Side-chain replacements in a minibinder against a metal-sulfur cluster assembly factor

Target, metal-sulfur cluster assembly factor: MSPSALTKENVEDALTLVFDPEIHVDIVTMGLIYGVEILENKNVKVTMTMTTVACPYAPQLLKDVEEAVKEAGAHEVEIDVVFDPPWKPTPELRAMLGV

Starting minibinder: SNAARRSRIRRLFERVIEAVRQGEDAEELEEEVVREIVRLLRAMGYSEERVAEFVRNFRIMIEKLRKAVAAQQ

A model of the two together, with the target as the first chain:
Amino acid sequence: MSPSALTKENVEDALTLVFDPEIHVDIVTMGLIYGVEILENKNVKVTMTMTTVACPYAPQLLKDVEEAVKEAGAHEVEIDVVFDPPWKPTPELRAMLGV
Amino acid sequence: SNAARRSRIRRLFERVIEAVRQGEDAEELEEEVVREIVRLLRAMGYSEERVAEFVRNFRIMIEKLRKAVAAQQ
Repeated sequence: MSPSALTKENVEDALTLVFDPEIHVDIVTMGLIYGVEILENKNVKVTMTMTTVACPYAPQLLKDVEEAVKEAGAHEVEIDVVFDPPWKPTPELRAMLGV
Repeated sequence: SNAARRSRIRRLFERVIEAVRQGEDAEELEEEVVREIVRLLRAMGYSEERVAEFVRNFRIMIEKLRKAVAAQQ
């Protein structure tokens, strides 16, 4: 019996394959993912933030998120980019980034 | 299944990250994990270019972690 293809955990696993292009840390470890919600018809909503103003996160990052979530089994992907609460690195990530 | 492969890749990430956080000499583990991640990504149908990109990012991430742990010592 195969594991379920479309779960919150499976989507989060897929997002681990998406790296921030400037920092080179996966966006799950960075704490950029605020929420993953499985909706009707295999649609998925990802609520996420960015570390700075939107210009460092060129359309490529959002495209990579969409592709990763679709590879996890999503039909349509809605990405809600939010800045509240402001992104705050964990103590571990702060040490890793030197901030 | 690709779901199982993604889950295994995440667990492999976690193994290396935890080993480095514990201060272990994780170079041999990192190489073993990279080989397995490459195998899994290829089985999922990723192009060689995408596989190389993931590996590069992974290695950079692990090196950043090594430096952070060393600075805490």

Nothing here was measured: all structures and effects are computed predictions.

1. F13R was predicted to be strongly beneficial relative to the starting design. In the binder's first helix, F13 had rested against target T16 and F19, whereas arginine formed a salt bridge with target D26. Reaching this acidic loop residue probably mattered more than the aromatic packing. Nearby, binder R6 traded its hydrogen bonds for additional packing against target D13 and L17. This variant became the reference, the design on which replacements were made and judged until another surpassed it.

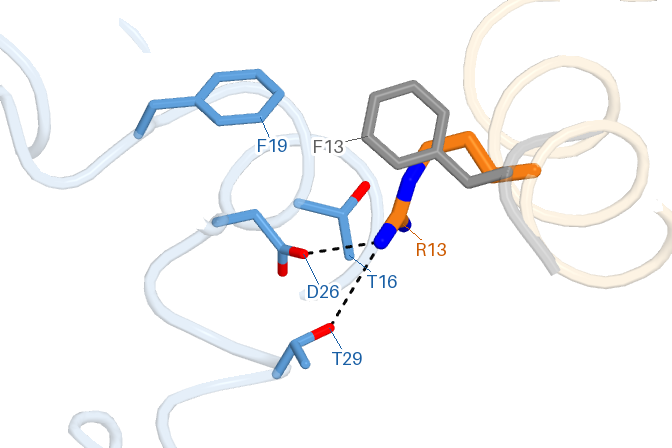
F13R with target T16, F19, D26 and T29, showing the old side chain in gray, the new one in orange and target residues in blue. Throughout, dashed lines are the polar contacts of just the one model drawn; the text goes by what most predictions agree on, which may be fewer bonds.

2. R13A was predicted to be strongly deleterious. Alanine made no lasting contact with the target, the salt bridge to target D26 disappeared, and the binder shifted. That suggested the arginine helped fix the binder's position, and R13 stayed.

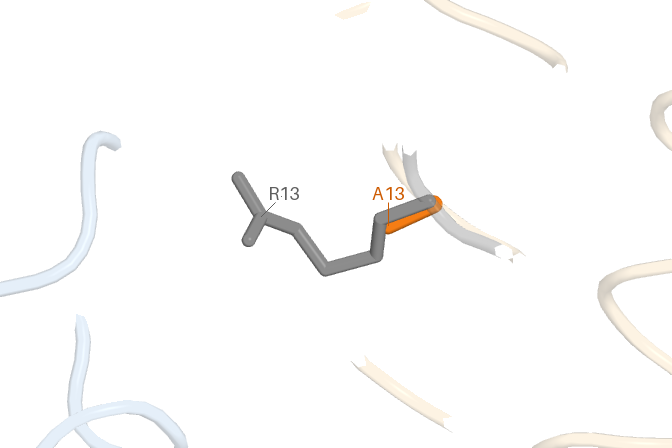
R13A, with the old binder laid onto the new pose and no target residue near enough to draw.

3. M61Y, in the binder's third helix, came out as deleterious in the prediction and was dropped. Tyrosine kept methionine's contact with target V25 and also reached target M96, so the contacts did not explain the decline. A rigid ring may have fitted less comfortably than a flexible chain.

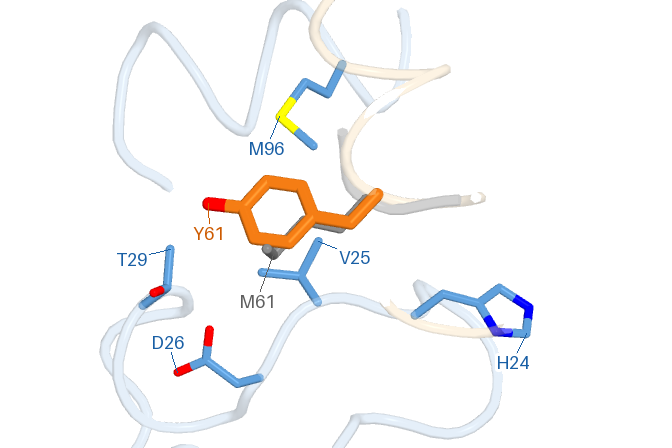
M61Y with target H24, V25, D26, T29 and M96.

4. For R6K, the predicted effect was strongly deleterious. In the first helix, arginine had lain across target D13, A14, L17 and A72. Lysine touched only D13, forming a salt bridge, and the binder adopted a different pose. Charge alone was evidently insufficient, perhaps because lysine lacks arginine's reach and broad, flat tip. R6 was retained.

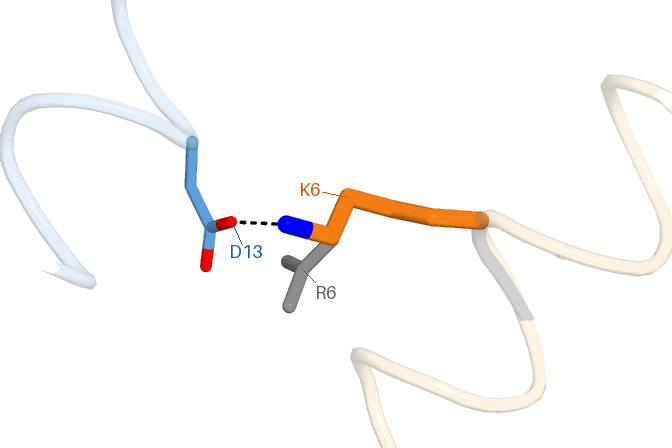
R6K with target D13, the old binder laid onto the new pose.

5. N57F was also predicted to be strongly deleterious. This third-helix asparagine had sat against target F19 while hydrogen bonding to target H24. Phenylalanine touched both but could not supply the hydrogen bond, a likely reason for the decline. The reference was unchanged.

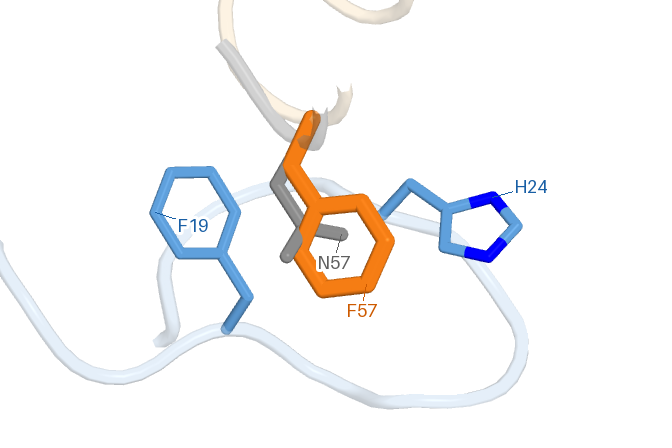
N57F with target F19 and H24.

6. S1Y, at the binder's N-terminus, had a strongly deleterious predicted effect and was discarded. Neither serine nor tyrosine made steady contact with the target, leaving the result without an explanation at the interface.

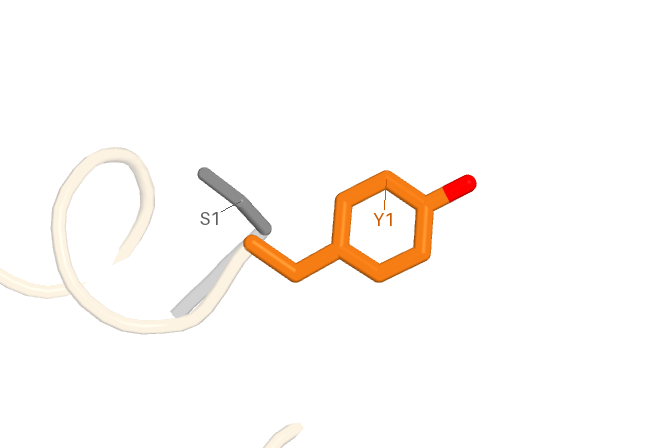
S1Y, with the old binder laid onto the new pose and no target residue within drawing range.

7. R21V was predicted to be strongly deleterious. The first-helix arginine had both leaned on target E92 and paired with its charge, while the short, uncharged valine made no stable contact. Binder K64 and L65 also lost contact with target M96 and E92, respectively. R21, which was kept, therefore seemed to secure this end of the interface.

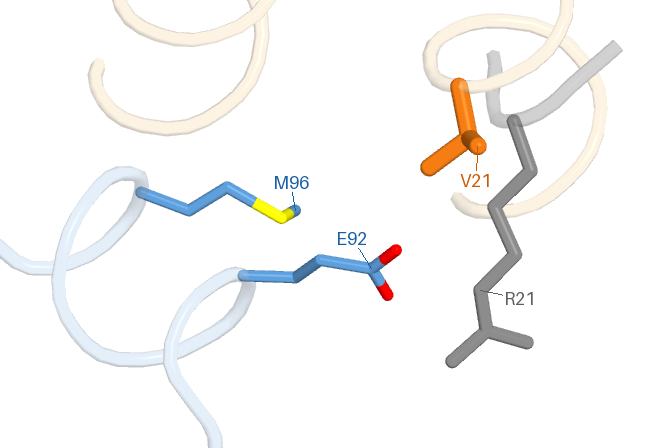
R21V with target E92 and M96.

8. The prediction for L65S was deleterious. From the third helix, leucine had covered target E92 and M96, but serine reached only M96. Binder R21 also lost its salt bridge to E92, and new contacts elsewhere did not compensate. Leucine's nonpolar bulk probably supported that neighboring charge pair, and it remained in place.

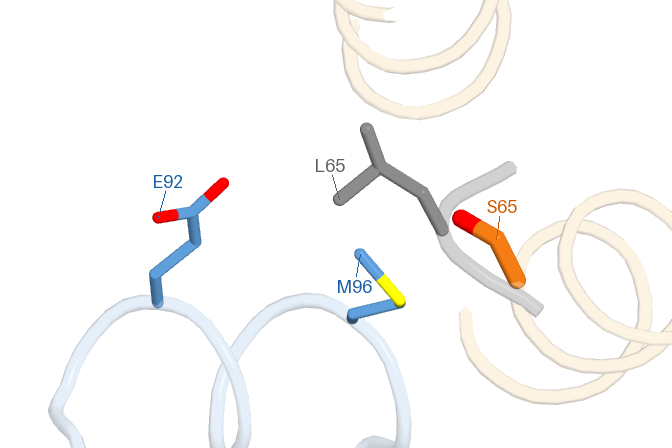
L65S with target E92 and M96.

9. R13M was predicted to be strongly deleterious and was not adopted. The variant could not be placed reliably on the target, so its contacts could not be interpreted. Methionine is long and flexible but uncharged, suggesting that length could not substitute for the salt bridge to target D26.

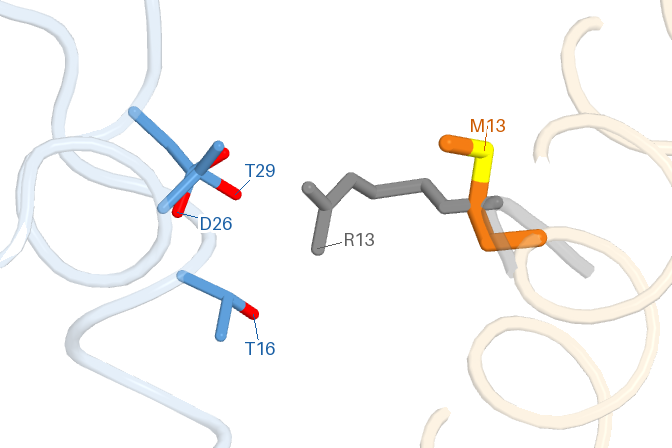
R13M with target T16, D26 and T29, the variant laid onto the earlier design's pose.

10. With M61E, the predicted outcome was strongly deleterious. Glutamate still touched target V25, as methionine had, but brought a negative charge close to target D26. Repulsion from the very residue that binder R13 engaged was a plausible cause. M61 stayed.

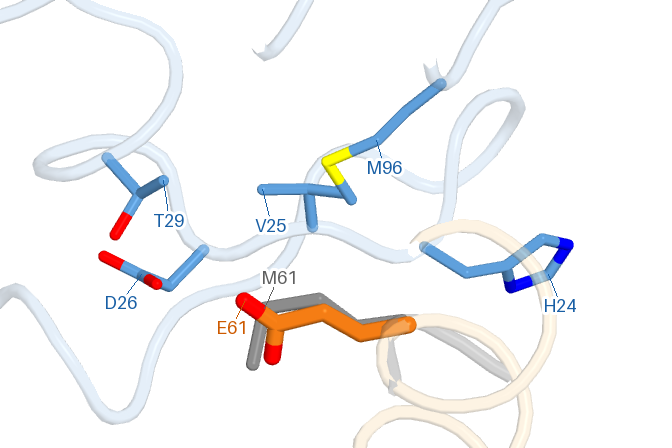
M61E with target H24, V25, D26, T29 and M96.

11. N57V was predicted to be strongly deleterious, and no dependable binding arrangement emerged. Like phenylalanine, valine has no side-chain group able to hydrogen bond to target H24. Since both a small and a large nonpolar residue fared poorly, polarity appeared important here, and asparagine was kept.

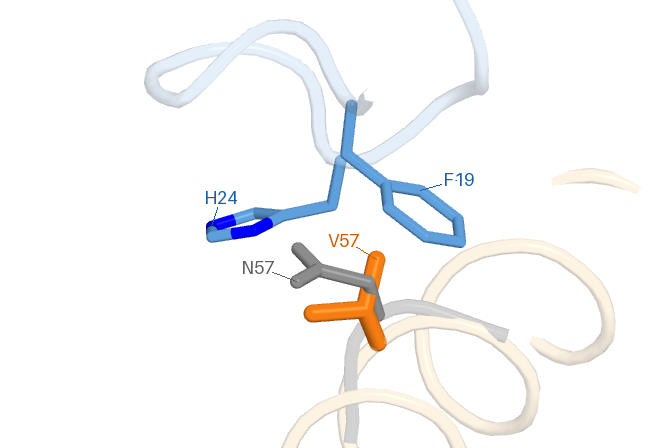
N57V with target F19 and H24.

12. R13T likewise gave a strongly deleterious prediction, with the binder's placement uncertain. Threonine is polar, but short and unable to form a salt bridge with target D26. Arginine remained, having outperformed aromatic, small, long nonpolar and short polar alternatives.

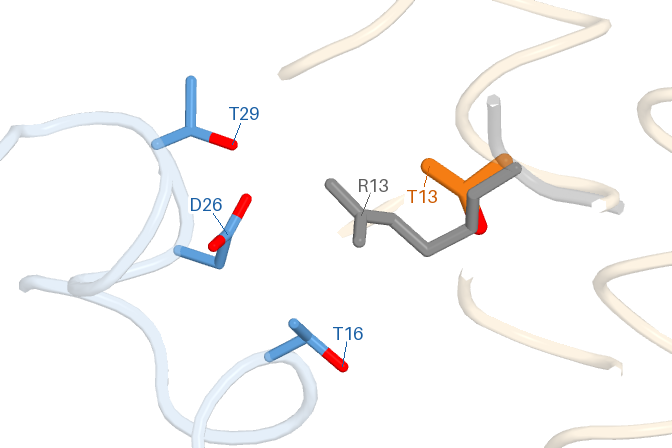
R13T with target T16, D26 and T29.

13. I60H, in the third helix, was predicted to be strongly deleterious and was set aside. Both side chains lay against target H24, and the only contact lost was between binder R6 and target D13, which hardly explained so large an effect. Isoleucine may simply have offered the target's ring a better nonpolar surface.

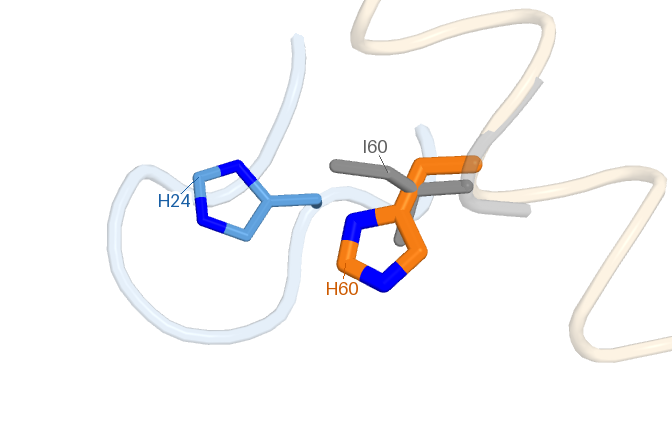
I60H with target H24.

14. F54K was predicted to be beneficial. The third-helix phenylalanine had touched target L17 and F19. Lysine gave up F19 but stayed against L17 and hydrogen bonded to its backbone, so its hydrocarbon stem and amino tip both appeared useful. Binder R13 also gained a hydrogen bond to the backbone of target T16, and binder Y46 gained one to target E71. The variant, carrying F13R+F54K, became the reference.

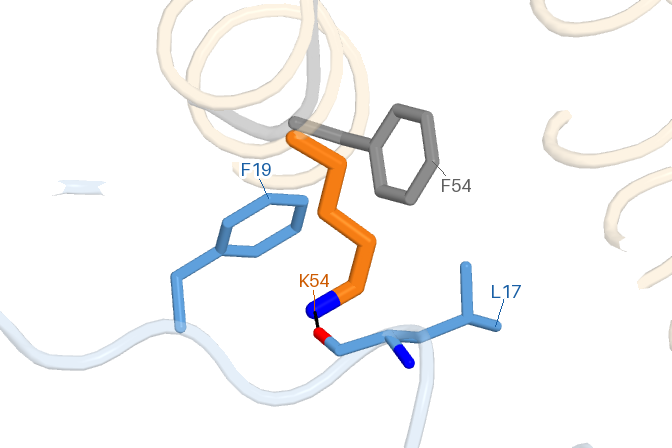
F54K with target L17 and F19.

15. N57S was predicted to be neutral against this new reference. Serine preserved both the contact with target F19 and the hydrogen bond to target H24, and binder K54 now touched F19 too. This supported the idea that the position needed a small hydrogen-bonding side chain. With no clear gain, N57 was retained.

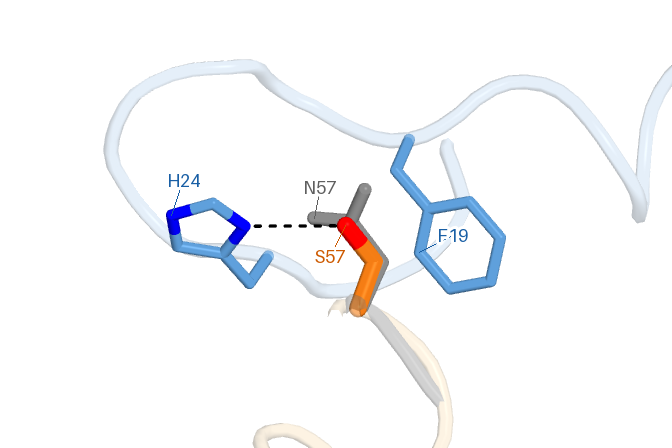
N57S with target F19 and H24.

16. Y46K, in a binder loop, was neutral in the prediction. Tyrosine's hydrogen bond to target E71 gave way to salt bridges with target E67 and E71. However, binder R50 lost its own bridge to E71, so lysine may largely have taken over an existing role. The reference kept Y46.

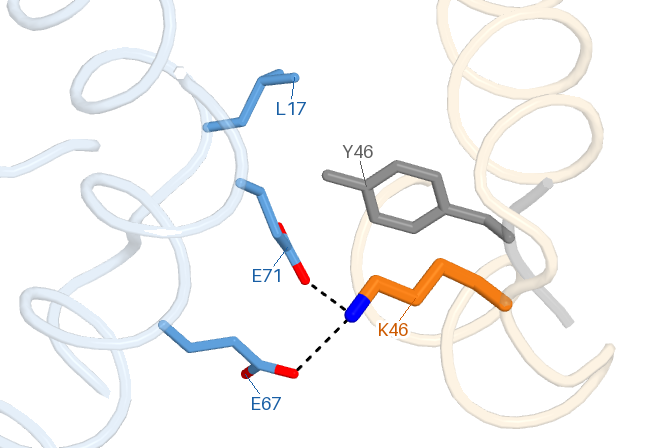
Y46K with target L17, E67 and E71.

The best design overall was variant 14, F13R+F54K, which had a confidently modelled interface and was predicted to be a large improvement on the start.

Final minibinder: SNAARRSRIRRLRERVIEAVRQGEDAEELEEEVVREIVRLLRAMGYSEERVAEKVRNFRIMIEKLRKAVAAQQ

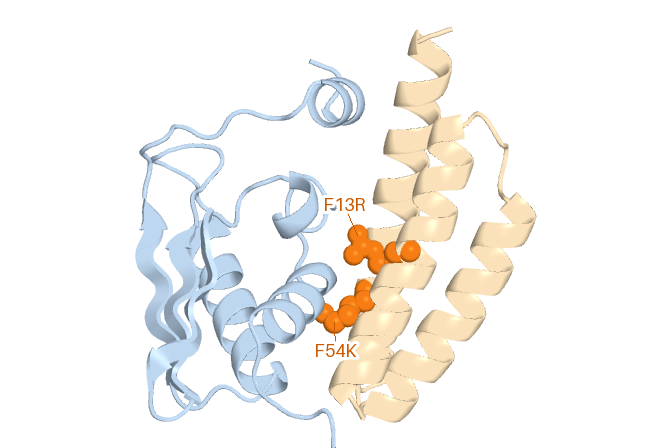
The final complex, with the target in pale blue, the binder in pale orange and side chains that differ from the start as orange spheres.

For this target, the predictions favored long, positively charged binder side chains facing its acidic residues: R13 at target D26, R21 at target E92, and R6 across target D13, A14, L17 and A72, where even lysine was a poor substitute. Binder R10 and R50 added salt bridges to target D13 and E71, though neither was varied. Lysine was preferred to phenylalanine at binder position 54, beside target L17, while position 46 accepted either tyrosine or lysine.

Along the binder's third helix, the predictions favored a small hydrogen-bonding residue at 57, asparagine or serine, facing target H24. Beyond it they favored aliphatic side chains: I60 against target H24, M61 against target V25, and L65 against target E92 and M96. They argued against removing the arginines at 6, 13 or 21, placing an acid near target D26, making 57 nonpolar, putting histidine at 60 or tyrosine at 61, and shrinking 65 to serine. Tyrosine at the binder's N-terminus was also disfavored, for reasons the contacts did not reveal.